Fitting a Minibinder to a Molluscan C-Type Lectin

The site on this molluscan C-type lectin posed a problem of mixed chemistry. Aliphatic and aromatic side chains lay among charged groups and exposed loop backbone, so a binder had to cover nonpolar surface while leaving polar groups with partners or access to water. Every structure and binding outcome described here was computed, not measured.

The target sequence was: MRNLSKRVLRGMRRIESAIDTMSSGHKKRGMGSGGRCPTGFVTLEGWSNCYLFSLFNTSWYEARDYCNAFDSEMVSLGSLKEHYVVTFLIKNNPAYKDIQGWWTSGSFVAKTKQWMWISSVTREPFSFIKWAVNEPNKSSLQCVLLYGRDDHLWHDRLCSDRYNFVCEIPLN

The starting minibinder, 79 residues long, was: GDAEEDQEQRNMMYEILLPKYKRFKRLLKRLKEVDASDPDGDEGEAAKEREIERLIRKLTKIYDKMDRIVDNAEDLENA

Computed backbone of the complex, before any changes:
């Protein structure tokens, strides 16, 4: 292994130990739709994006980091059809029935005074919206959440608040 | 989160981590095979060096992703 760094070689021992620990407690879950999506991601037949729905809550900032670690971005909802696909996937999984909220990549950007979809490479202003009634009701330090008790319509919440999150990867 | 939520998070992280680990091992095997090869001529040796560099970049990138996944799992256990 000429030129592979000592950092990587040493770090692999830690990775292998974590795998051994996780495998001893692992309960197999349903996998992606017939191999069209990466492991852990799901989609609907005929749809062009795959989504991962977390089973734990985080801040918006942590959620972004988790999605990036999964080779993905937090979901951006660019159309009514995408909103329905994502909310259909949520509503038709009993494991998600009592989840209070799901972070999206949406955030209020103080410099531009706009709601934007934040990714690792771009910031895109909202062109499609699906805000709940009387939302958004704040701006500074607010991020966009699909709120389960409001039919997964969009709410603004403090980015530091803890909710579940949705990652996405486009299909090629 | 509670113990069930934490277990579900660990399960999800394991399902994403394991395929990356398997890919890393597969590419490492390929690197060893390329490193052991003895191609003829200057062009063959240059091609070998390009492939070694490519594999090292891929291996490093995959490791960094796995390292972040393990870091996130450890942070959650300590929260």
């Amino acid at each position: 292994m000429r030129n592979l760094s000592k950092r990587v070689l040493r770090g692999m021992r830690r990775i292998e130990s974590a795998i051994d620990t996780m495998s001893s407690g692992h309960k197999k879950r349903g996998m992606g739709s017939g191999g069209r999506c990466p492991t852990g991601f799901v989609t609907l037949e005929g749809w062009s994006n795959c989504y991962l729905f977390s089973l734990f809550n985080t801040s918006w900032y942590e959620a972004r980091d988790y999605c990036n670690a999964f080779d993905s971005e937090m979901v951006s909802l660019g159309s009514l059809k995408e909103h329905y696909v994502v909310t259909f996937l949520i509503k038709n999984n009993p494991a998600y029935k009592d989840i209070q909220g799901w972070w999206t990549s949406g955030s209020f950007v103080a410099k531009t005074k706009q709601w934007m979809w934040i990714s690792s490479v771009t910031r895109e202003p909202f062109s499609f919206i699906k805000w709940a009634v009387n939302e958004p009701n704040k701006s500074s330090l607010q991020c966009v959440l699909l709120y389960g008790r409001d039919d997964h319509l969009w709410h603004d919440r403090l980015c530091s608040d803890r909710y579940n999150f949705v990652c996405e990867i486009p299909l090629n | 989160g509670d113990a069930e939520e934490d277990q579900e998070q660990r399960n999800m992280m394991y399902e994403i981590l394991l395929p990356k680990y398997k890919r890393f091992k597969r590419l490492l095997k390929r690197l060893k095979e390329v490193d052991a090869s003895d191609p003829d001529g200057d062009e063959g040796e240059a091609a070998k060096e390009r492939e070694i560099e490519r594999l090292i970049r891929k291996l490093t990138k995959i490791y960094d992703k796995m390292d972040r996944i393990v870091d996130n799992a450890e942070d959650l256990e300590n929260a």

In the starting model, two binder helices lay against the target helix bearing M12, I15 and I19. The first also reached the target loop around H26 and an aromatic patch formed by target F56, Y66 and F70. Each candidate was made from the incumbent, the best design so far, and compared with it.

The substitution Y to H at position 14, in the first helix, was expected to hurt binding. The tyrosine had rested against target M22, S23 and H26, whereas the histidine candidate could not be placed reliably. A smaller, more polar ring probably covered this surface less well.

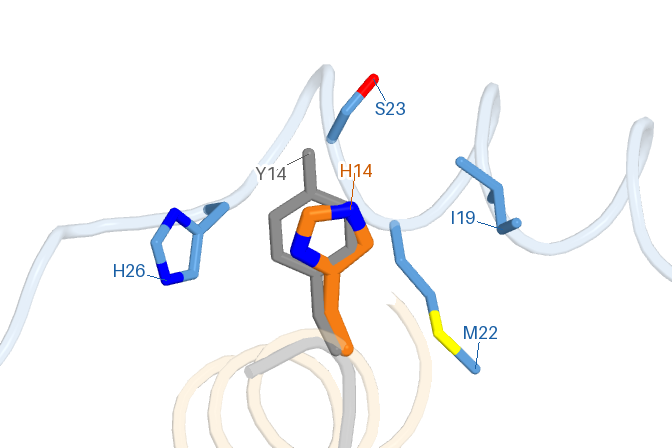
Y to H at position 14 is laid onto the earlier pose near target I19, M22, S23 and H26, with the old side chain gray, the new one orange and target residues blue. These views use one predicted model apiece and draw its polar contacts as dashes; the discussion ignores those that don't recur across predictions.

Combining E to Q at position 15 with E to W at position 74 was also expected to hurt. In the first helix, binder E15 had hydrogen-bonded to target H26 and the backbone of R29; in the second, E74 had formed a salt bridge with target R14. No dependable binding mode emerged, and neither substitution could be blamed alone.

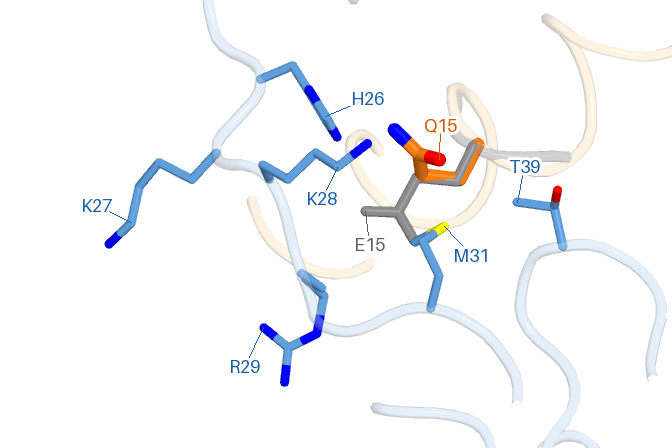
E to Q at position 15 is overlaid on the earlier pose, near target H26, R29 and T39.

With M to W at position 66, the expected effect was to hurt binding. The flexible methionine of the second helix had fitted against target M12 and I15. The candidate's placement was uncertain, perhaps because a rigid indole was too bulky for that space.

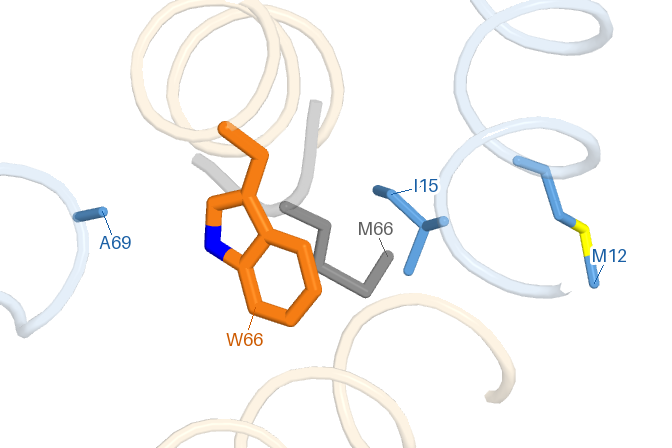
M to W at position 66 is shown with target M12, I15 and A69.

The substitution R to L at position 68, in the second helix, was expected to help greatly. Arginine had only grazed target N68 and A69, while leucine settled against target D65 and Y66. Binder M13 also gained contact with target F56 and F70, although binder E5 and E8 lost some contacts. A compact nonpolar side chain plausibly suited the tyrosine ring better than a long charged one. This candidate became the incumbent.

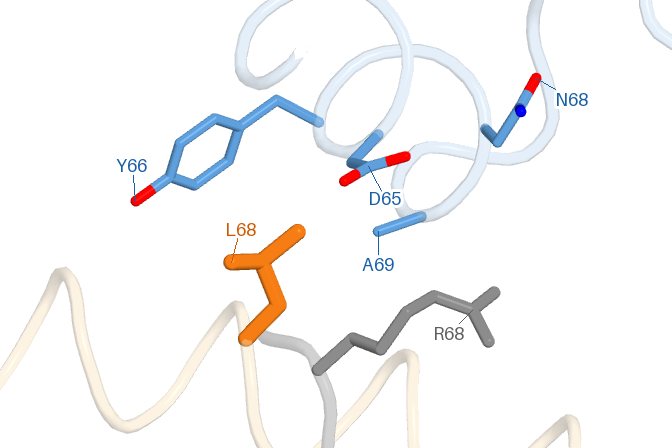
R to L at position 68 appears beside target D65, Y66, N68 and A69.

Changing I to V at position 56 was expected to make little difference, and the incumbent stayed. Both side chains reached target N3 and L4 from the second helix, suggesting that isoleucine's extra carbon was dispensable.

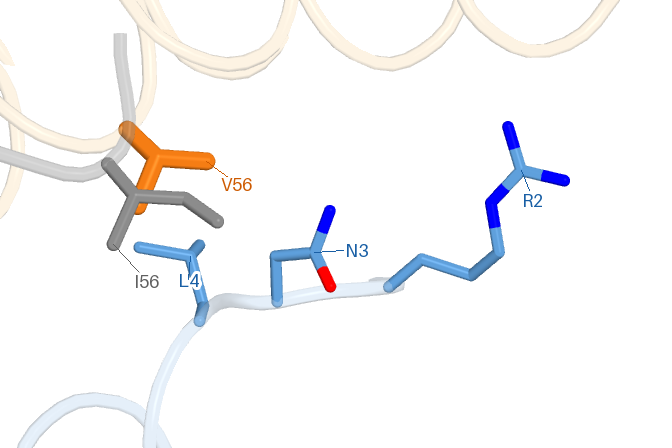
I to V at position 56 is shown with target R2, N3 and L4.

In the first helix, Q to L at position 7 left predicted binding about the same and was not kept. Glutamine's hydrogen bond to the backbone of target G25 disappeared, and leucine found no lasting partner. Elsewhere, binder R10 gained contact with target M22.

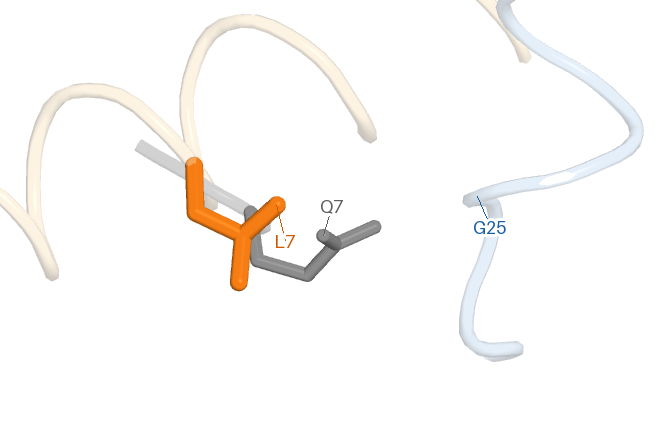
Q to L at position 7 is drawn near target G25.

At the same site, Q to N at position 7 was expected neither to help nor to hurt. The shorter amide also lost the bond to target G25. Together, the two candidates suggested that this bond contributed little, and the incumbent kept its glutamine.

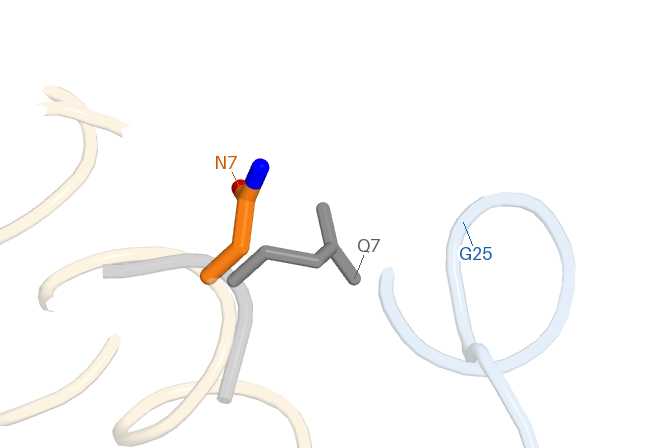
Q to N at position 7 is drawn near target G25.

The substitution M to V at position 13, in the first helix, was expected to hurt. Methionine had reached target F56 and F70, but valine touched target M22 instead, and binder I16 also lost contact with F70. The short, branched side chain apparently could not span the distance to the aromatic patch.

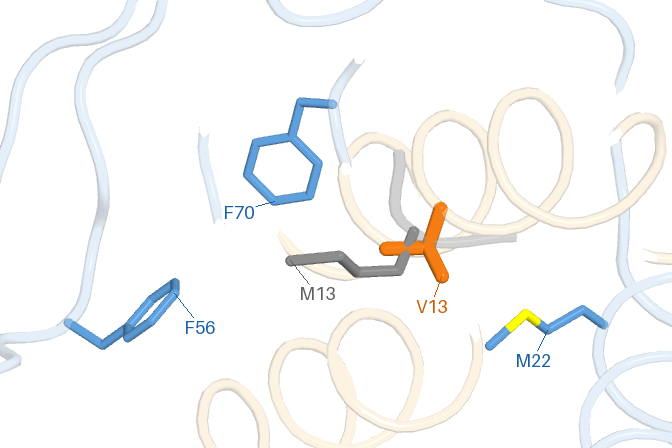
M to V at position 13 appears with target M22, F56 and F70.

A candidate carrying E to M at position 15 was expected to hurt binding severely. Glutamate had lain against target H26, R29 and T39, hydrogen-bonding to the histidine and the arginine's backbone. With methionine, no trustworthy arrangement was found, probably because a thioether could not replace the carboxylate as a hydrogen-bond acceptor.

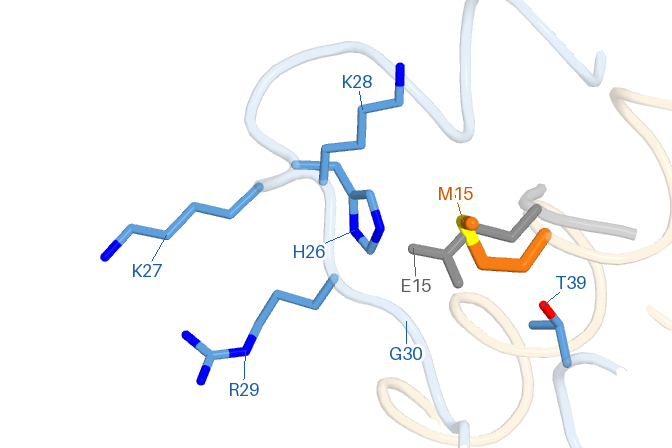
E to M at position 15 is shown with target H26 through G30 and T39.

Little change was expected from Y to F at position 14, and the incumbent stood. Phenylalanine preserved the contacts with target M22, S23 and H26 and added target I19. Read alongside the histidine candidate, this implied that a largely nonpolar ring mattered more than the hydroxyl.

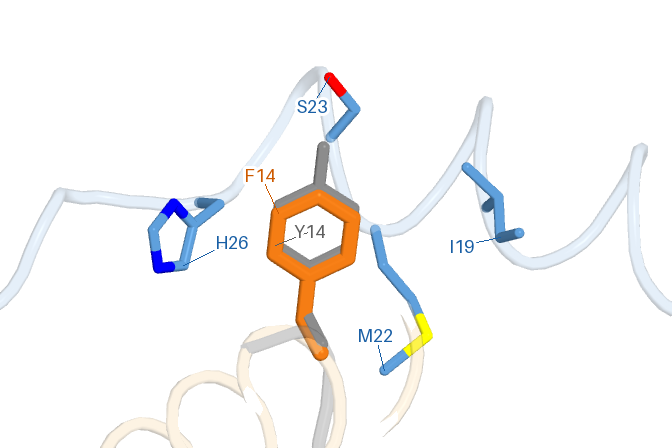
Y to F at position 14 appears among target I19, M22, S23 and H26.

In the second helix, L to F at position 59 was expected to hurt. Phenylalanine kept leucine's contact with target L4 and added target V8, but binder Y21, Y63 and M66 all lost contact with target M12. The larger ring may have wedged the surfaces apart, gaining locally at the expense of its neighbors.

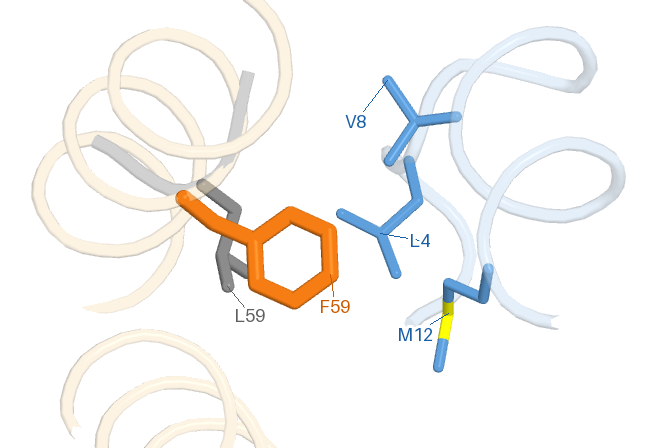
L to F at position 59 is shown with target L4, V8 and M12.

The substitution M to K at position 12 of the binder was expected to hurt badly. This first-helix methionine had nestled against target G40 and L52, and the lysine candidate could not be positioned with confidence. The likely cost was stripping water from a charge in a nonpolar setting.

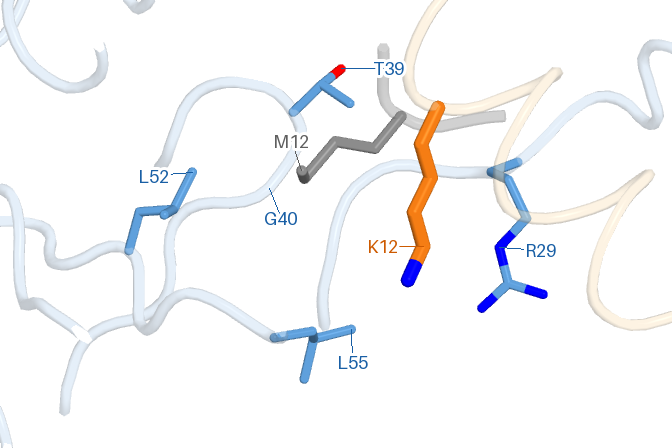
M to K at position 12 is overlaid on the earlier pose, near target T39, G40 and L52.

Together, D to K at position 6 and E to Q at position 74 were expected to help greatly. In the first helix, aspartate had lacked a steady partner, and lysine merely brushed target L55. In the second, glutamine gave up the salt bridge to target R14. Binder E5 gained target L55 and a hydrogen bond to N93, and binder Q7 met target K27, while binder Q9 and M13 lost contacts with the aromatic patch. These shifts did not clearly explain the gain, and neither substitution was tested alone. Both passed into the new incumbent.

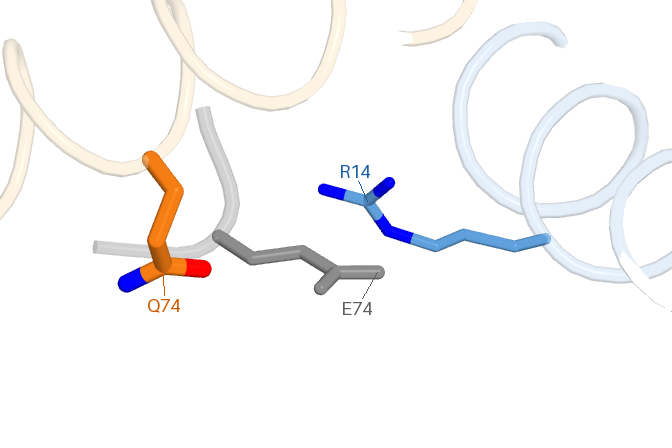
E to Q at position 74 is drawn with target R14.

Changing V to P at position 70 was expected to hurt severely. Valine had sat against target R14, I15 and A18, and the candidate had no reliable placement. Proline lacks the backbone hydrogen needed for helical bonding, so it probably distorted the second helix.

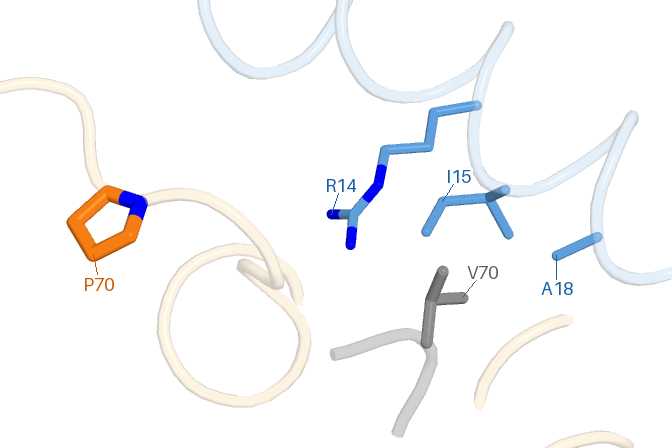
V to P at position 70 is overlaid on the earlier pose, beside target R14, I15 and A18.

Nearby, N to A at position 72 was expected to help, and it was carried forward. Asparagine had touched target F56, Y66 and F70; alanine retained the last two. Binder Q9 gained target S54 and a hydrogen bond to the backbone of L55, while binder E5 shifted from target L55 to A95. A small, helix-favoring side chain may have suited the aromatic surface better than a polar amide.

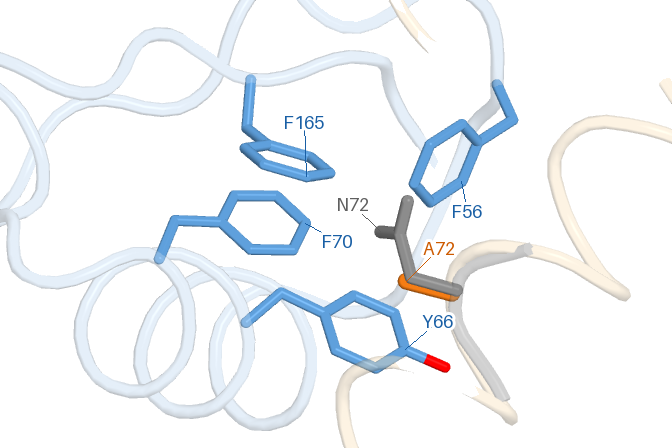
N to A at position 72 appears with target F56, Y66, F70 and F165.

The substitution E to D at position 49, in the second helix, was expected to be roughly neutral and was not retained. The shorter acid lost the salt bridge to target R2, as did binder D35. Those pairings apparently added little, as is common when water competes for charged groups.

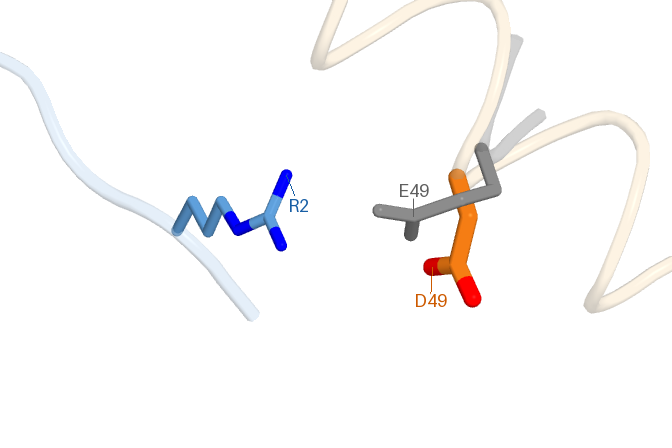
E to D at position 49 is shown near target R2.

For M to L at position 66, no appreciable change was expected, and the incumbent remained. Leucine met target M12 and I15 as methionine had. Binder I56 gained target L4, while binder E49, K65 and Q74 lost contacts with target R2, A69 and R14, respectively. Given the tryptophan result, the position seemed to accept nonpolar side chains of moderate size.

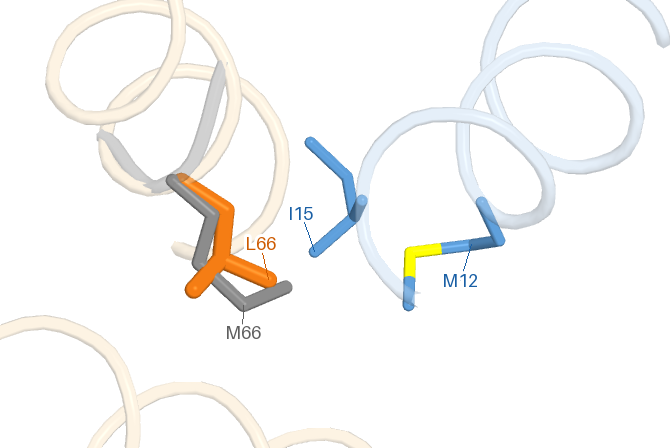
M to L at position 66 is drawn with target M12 and I15.

The best design overall carried D to K at position 6, R to L at position 68, N to A at position 72 and E to Q at position 74. Its interface was modelled with confidence, and it ranked far above the start in predicted binding.

Its sequence was: GDAEEKQEQRNMMYEILLPKYKRFKRLLKRLKEVDASDPDGDEGEAAKEREIERLIRKLTKIYDKMDLIVDAAQDLENA

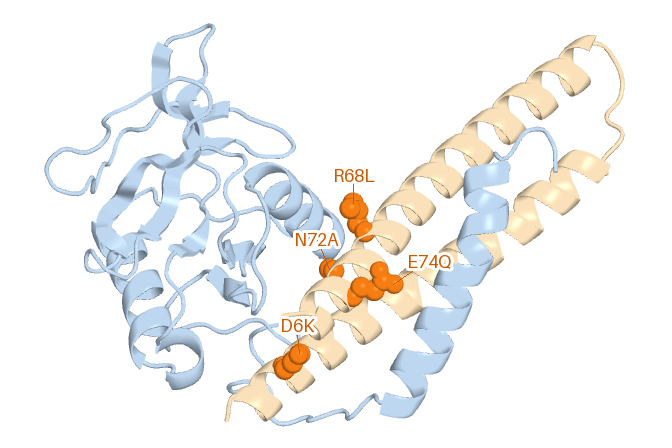
The whole final complex shows the target in pale blue and the binder in pale orange, with side chains that differ from the start as orange spheres.

Along the target helix, the predictions favored nonpolar side chains of matched size: tyrosine or phenylalanine at binder position 14, leucine at 59, methionine or leucine at 66, and valine at 70. Binder Y21, F24 and Y63 also covered this helix, although they were never varied. Around the target's aromatic patch, the preferred binder residues were methionines at 12 and 13, leucine at 68 and alanine at 72.

Among polar contacts, the predictions most clearly favored glutamate at binder position 15, facing target H26. Lysine at 6 and glutamine at 74 were supported only as a pair, while positions 7, 49 and 56 tolerated the changes tried. The choices to avoid in the binder were a positive charge at 12, a short branched side chain at 13, histidine at 14, a nonpolar replacement at 15, bulky rings at 59 or 66, and proline within the helix at 70.